# Recognising a helix and its neighbouring loop on a winged helix protein

A protein surface that mixes aromatic rings and aliphatic side chains with charged groups poses a double problem. A binder must cover the nonpolar parts closely, while giving any polar group it buries a partner to replace the water it loses. Here the surface belongs to a winged helix-turn-helix domain-containing protein from Parabacteroides, and the binder is an antibody Fv.

The target sequence, possibly one domain of the protein: MLKVLSPKDFKLLYQLSEPLNQPVSREKLFQEIWEGKEAHDSLNNSISRLRKLLERDTTLSIDAVKGVGYILQKKTYSPHRN

The starting Fv: VH: QVQLQESGPGLVKPSETLSLTCTVSGFSVSSIAWHWVRQAPGKGLEWLGVILRGGITFYNTPFTSRLTISVDTSKNQFSLKLSSVTAADTAVYYCARLRHSSSDHWGQGTLVTVSS VL: EIVLTQSPDFQSVTPKEKVTITCRASQSVYNDLHWYQQKPDQSPKLLIKHASTLASGIPSRFSGSGSGTDFTLTINSLEAEDAATYYCQQDYSLPYTFGQGTKLEIK

Co-folded model of the target and the binder:
């Protein structure tokens, strides 16, 4: 899991990993990463890249929380079975 | 209240592995990101790396081949191993929580001397 | 990697005077620039986060300004306990980097 991430992709992963099993709101992510601008397309693209990164190499997933934002949490099953 | 405390040998021989542990109290080690930072005597601060939730690690470029950061959830600790040390690795080593959206927390620092 | 260059490296200052320390980044870090104070034999202490936000418990004589590549830490009416080394630090891009430090002494 030691691939190089873009600055904003790393900041998103960092923000999602801060709260233990708690959602992070889209508004907070815009504030922390995009200076408060509502960068919906950029956020969606960053989430997509992080999901691909996590699916191969970890027991974690990023799930959408309807009306709120995203949560980084332990997968209900591992897509990377040995 | 979150508190961090470094522990480990203060003297390490050249070519051996420097091994330090940071004990976390007042908070779960598995719930946020944890950093290691060092400071050579009389010099500035140097970021070494970070471990995120789920064991995801990122290391500063000079250390990618020698550094391992890990977590032991049963002891509420996170650790640093730096292999193949030389005198240039002599420094005060800090464990830290660098969450600039909330409070920072730093250990007191521990001096590790690399000497024969 | 983003290099942070502080100025001056060293400054000897009379109490109650205004002190200004600058930090220049080799590329934009937006507002992801933080200031730390470190006293001898102590761990670093966060003073200013996100360029201009005062950290909890830090006296109001400390302030920060700037964005992008040019940042300033200001101490209005220096106190004796402010003798320390000051570092800027960026967390915009990996690896995180610190400035080389500015040592303040009291005359």

All structures and binding outcomes here are computed, and none comes from an experiment. Binder residues carry H: for the heavy chain or L: for the light chain, and target residues have no prefix. Numbering is sequential along each chain and follows no antibody scheme. A script picks each swap, and the resulting candidate is compared with the working design, the best so far.

At the start, both chains meet a target helix bearing Pro7, Phe10, Lys11, Leu13 and Tyr14. The heavy chain also reaches Glu18 and Pro19 in the following loop, and Leu72 on a strand.

## The heavy-chain loops around Tyr14 and Glu18

H:V29A shortens a CDR-H1 valine that has no lasting contact with the target. Computed binding goes up, and the candidate becomes the working design. The alanine makes no steady contact either, but Glu18 gains a hydrogen bond from the H:Ala33 backbone and a salt bridge with H:Arg97. The effect seems indirect: a smaller side chain may let the nearby loops settle differently around the glutamate.

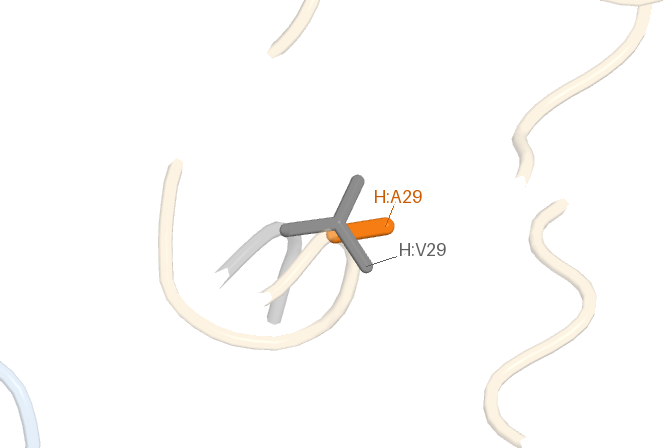
The H:V29A site, with the old side chain gray and the new one orange; target residues, blue in close-ups, are too distant to appear here. The close-ups each come from a single predicted structure, whose polar contacts are dashed; the discussion ignores those that don't recur across predictions.

In CDR-H3, H:L98N puts an amide in place of a leucine whose backbone hydrogen-bonds to Tyr14. The modelled interaction gets weaker. Asparagine hydrogen-bonds to Tyr14 and rests against it, but Glu18 loses its contacts with H:Ile32, H:Ala33 and H:Arg97. Those losses probably outweigh any local benefit, and the leucine stays.

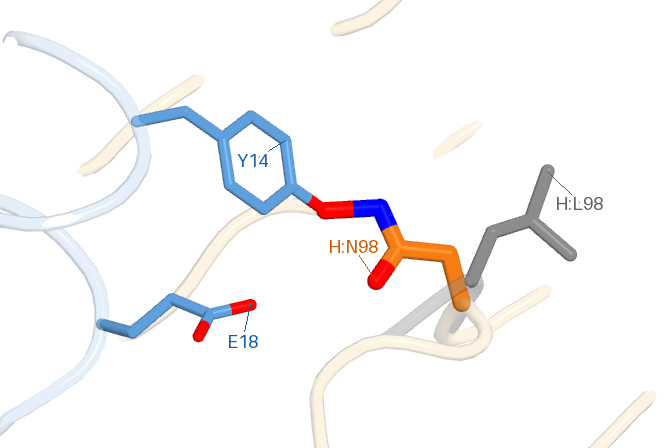
H:L98N beside target Tyr14 and Glu18.

H:R99Q removes the charge from the adjacent arginine, which lies against Glu18 and forms a salt bridge with it, while also sitting near the positive Lys28. Computed binding is about the same, so the swap is not kept. Glutamine remains against Glu18 and hydrogen-bonds to it. That bond, with relief from repulsion by Lys28, may offset the lost salt bridge.

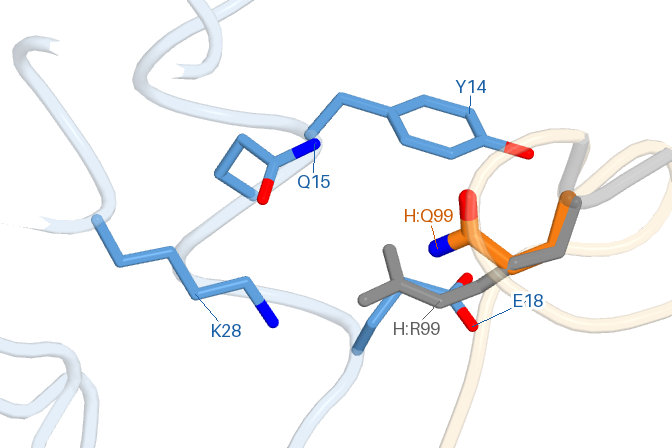
H:R99Q among target Tyr14, Gln15, Glu18 and Lys28.

H:R99K exchanges the same Glu18-pairing arginine for another positive residue. The modelled interaction holds level, and arginine remains. Lysine touches Glu18 without a salt bridge. Both substitutions suggest that this ion pair is dispensable, perhaps because H:Arg97 also pairs with the glutamate.

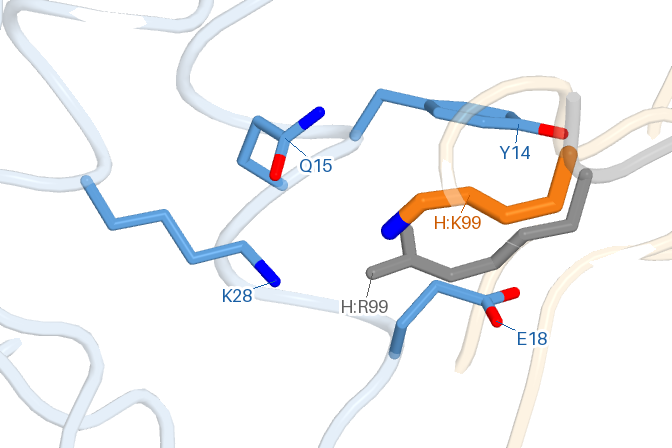
H:R99K with target Tyr14, Gln15, Glu18 and Lys28.

## CDR-H2 and the middle of the helix

H:R53L replaces a CDR-H2 arginine that hydrogen-bonds to the backbones of Pro19 and Leu72 and leans on Leu20 and Leu72. The swap is expected to hurt and is dropped. Leucine contacts Ser17, Leu20, Leu60, Leu72 and Lys74, but its side chain cannot make hydrogen bonds. In addition, H:Ser31 loses contact with Leu20, and H:Ile32 with Glu18. A branched side chain here may hold CDR-H1 away from the target.

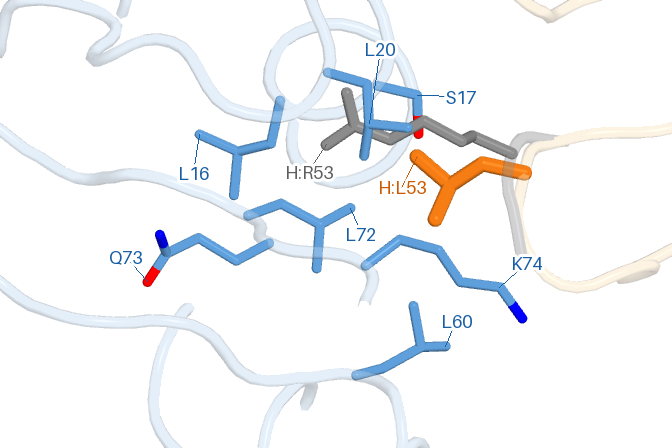
H:R53L near target Ser17, Leu20, Leu60, Leu72 and Lys74.

H:L52Q puts a polar side chain where leucine lies against Leu13 and Tyr14. Computed binding goes down sharply, and the leucine is retained. The candidate cannot be placed reliably on the target, so its contacts are unknown. One plausible cost is stripping water from an amide in a largely nonpolar spot.

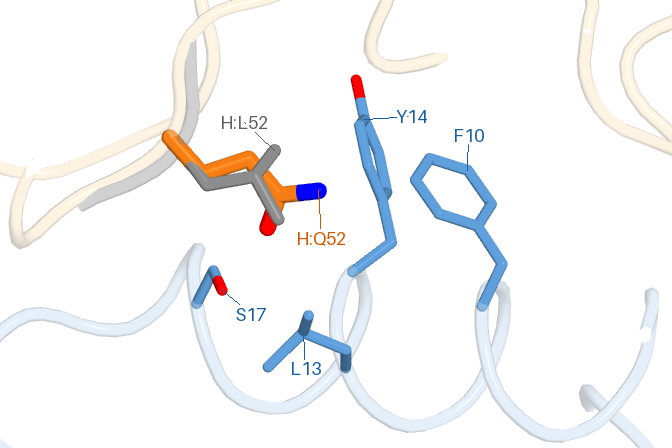
H:L52Q laid onto the working design's pose, with target Phe10, Leu13, Tyr14 and Ser17.

Farther along CDR-H2, H:Y59F takes the hydroxyl from a tyrosine that only grazes Leu2. Predicted binding is essentially unchanged, and the working design stands. Phenylalanine has no persistent target contact, which suggests that the glancing one contributes little.

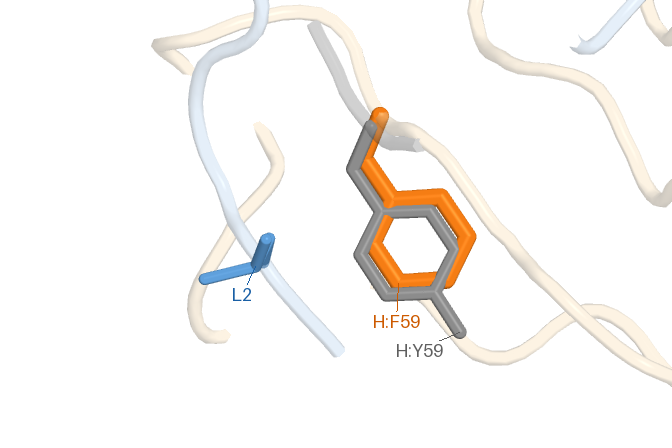
H:Y59F and target Leu2.

H:H35W enlarges a CDR-H1 histidine that sits against Tyr14 and hydrogen-bonds to it. The modelled interaction gets much weaker, so histidine stays. No trustworthy arrangement of the complex emerges. The larger indole probably cannot fit the space or reproduce the geometry of the histidine's hydrogen bond.

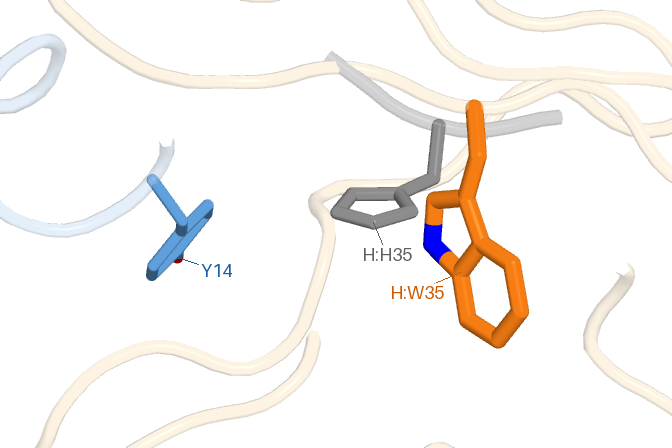
H:H35W next to target Tyr14.

## The helix near Pro7 and Phe10

In CDR-L3, L:Y92F removes the hydroxyl from a ring that rests on Pro7. This is expected neither to help nor to hurt, and is not carried forward. Phenylalanine covers Pro7 too, so the contact appears to depend on the ring and not its polar tip.

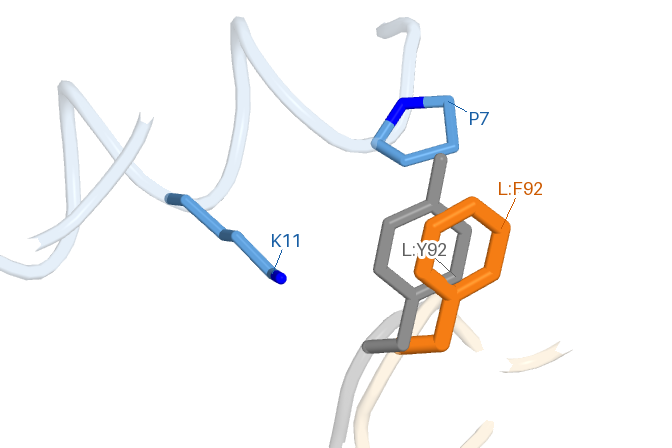
L:Y92F with target Pro7 and Lys11.

H:F58I substitutes a branched aliphatic residue for the CDR-H2 phenylalanine that spans Leu5, Phe10 and Leu13. Computed binding goes down, and the swap is discarded. Isoleucine holds only the Phe10 contact. Although hydrophobic, it apparently lacks the reach and broad face needed to cover this patch.

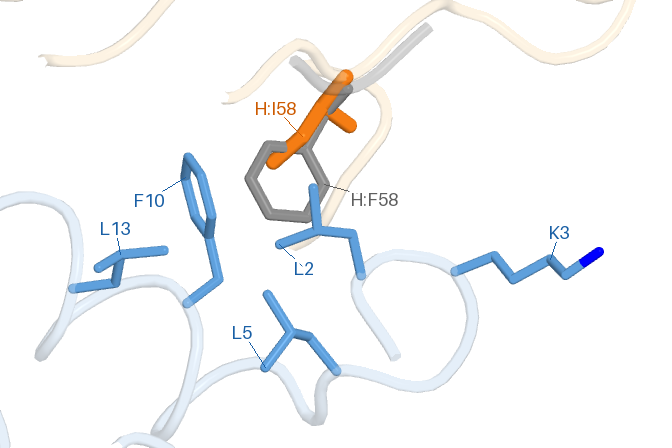
H:F58I facing target Leu5, Phe10 and Leu13.

## The Leu20 loop and the light-chain flank

H:R53G removes the arginine side chain that touches Leu20 and Leu72 and bonds to the Pro19 and Leu72 backbones. The modelled interaction gets much stronger, and this candidate becomes the working design. Glycine only brushes Ser17, Leu20, Leu60 and Leu72. However, H:Ser31 trades its packing contact with Leu20 for a hydrogen bond between their backbones, and H:Ile32 now meets Pro19.

The likely reason is that clearing this position lets the target loop fit more closely against CDR-H1. On that reading, both arginine and leucine are in the way, but arginine is more flexible and repays part of the cost with hydrogen bonds.

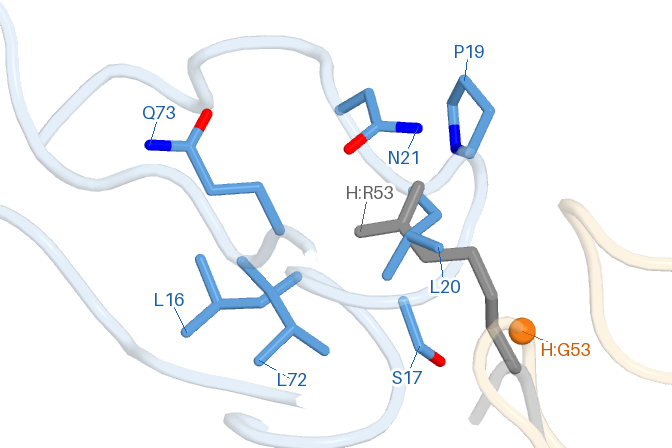
H:R53G among target Ser17, Pro19, Leu20 and Leu72.

Across the interface, L:L94V shortens a CDR-L3 leucine in contact with Phe10. Computed binding hardly moves, and leucine is kept. Valine still reaches the ring, so either aliphatic side chain seems adequate.

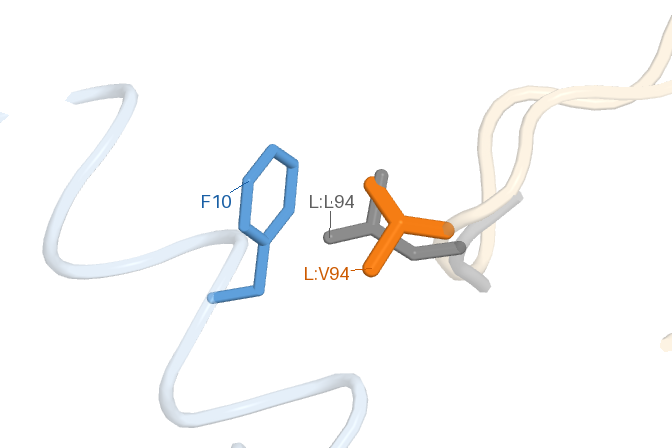
L:L94V beside target Phe10.

L:Y30K introduces a positive charge in CDR-L1, where tyrosine makes a marginal contact with Glu35. The predicted effect is neutral, and the swap is left behind. Lysine forms no salt bridge with Glu35 and instead lies near the like-charged Lys8. Water may screen that repulsion at the edge of the site.

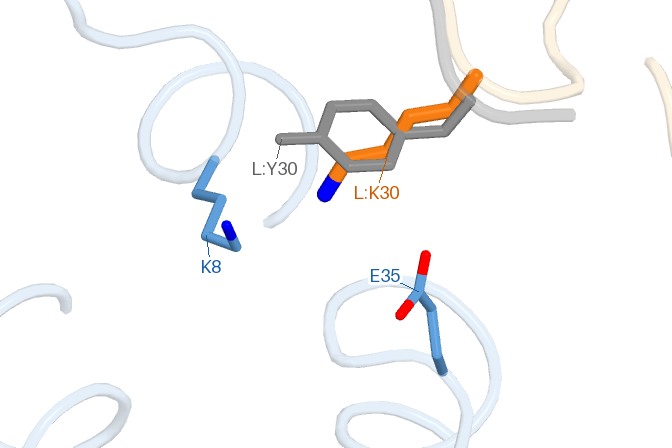
L:Y30K with target Lys8 and Glu35.

H:S31H enlarges the serine whose backbone bonds to that of Leu20. The modelled interaction is about as strong as before, so serine remains. Histidine preserves the bond and adds packing against Leu20, to no evident benefit. This fits a position that contributes mainly through its backbone.

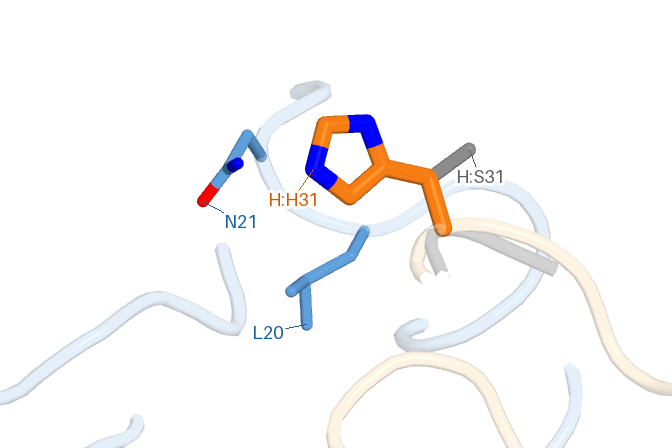
H:S31H alongside target Leu20 and Asn21.

H:G54Y places a large aromatic side chain on a CDR-H2 glycine that just skims Leu20 and Leu60. Computed binding goes down steeply, and the swap is rejected. Tyrosine touches Leu20, Leu60, Leu72, Gln73 and Lys74 and hydrogen-bonds to Asn21, while H:Ile32 loses Pro19. The added contacts do not explain the fall. The ring may wedge the surfaces apart, or the turn may need a backbone shape that suits glycine.

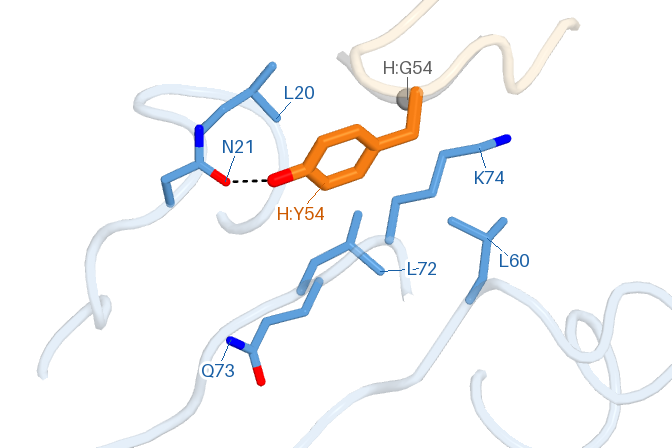
H:G54Y with target Leu20, Asn21, Leu60, Leu72, Gln73 and Lys74.

## The interface as a whole

The best design overall is H:V29A + H:R53G. Its predicted binding is much stronger than that of the starting Fv, although the modelled interface is only moderately certain.

Its sequence: VH: QVQLQESGPGLVKPSETLSLTCTVSGFSASSIAWHWVRQAPGKGLEWLGVILGGGITFYNTPFTSRLTISVDTSKNQFSLKLSSVTAADTAVYYCARLRHSSSDHWGQGTLVTVSS VL: EIVLTQSPDFQSVTPKEKVTITCRASQSVYNDLHWYQQKPDQSPKLLIKHASTLASGIPSRFSGSGSGTDFTLTINSLEAEDAATYYCQQDYSLPYTFGQGTKLEIK

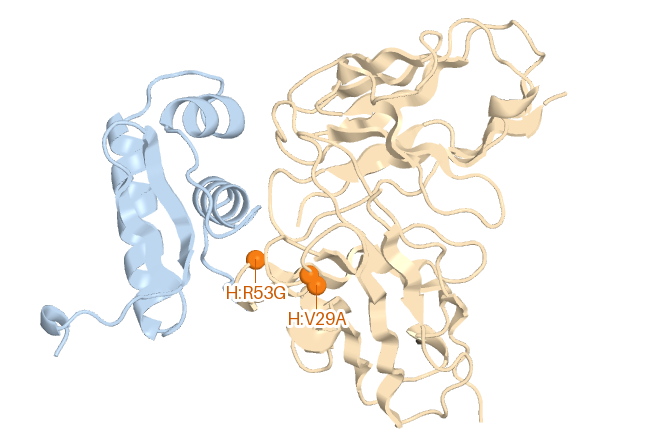
The final complex, with the target pale blue, the binder pale orange and the changes H:V29A + H:R53G shown as orange spheres.

Along the helix, the predictions favor a closely fitted, mostly nonpolar surface: histidine at H:35 to hydrogen-bond with Tyr14, leucine at H:52 against Leu13 and Tyr14, and an aromatic ring at H:58 across Leu5, Phe10 and Leu13. The light chain is more tolerant, accepting tyrosine or phenylalanine at L:92 and leucine or valine at L:94. H:Arg97 and L:Asp32 supply countercharges for Glu18 and Lys11, though neither is varied here, and H:99 need not be charged.

Near the Glu18 to Leu20 loop, the predictions favor small residues: alanine at H:29 and glycine at H:53 and H:54. These appear to let H:Ser31 and H:Ile32 lie close to the target, while leucine at H:98 seems to support the contacts around Glu18. The changes predicted to be worth avoiding are extra bulk at H:35, polarity at H:52 or H:98, loss of the ring at H:58, and large side chains at H:53 or H:54, even when they make new contacts of their own.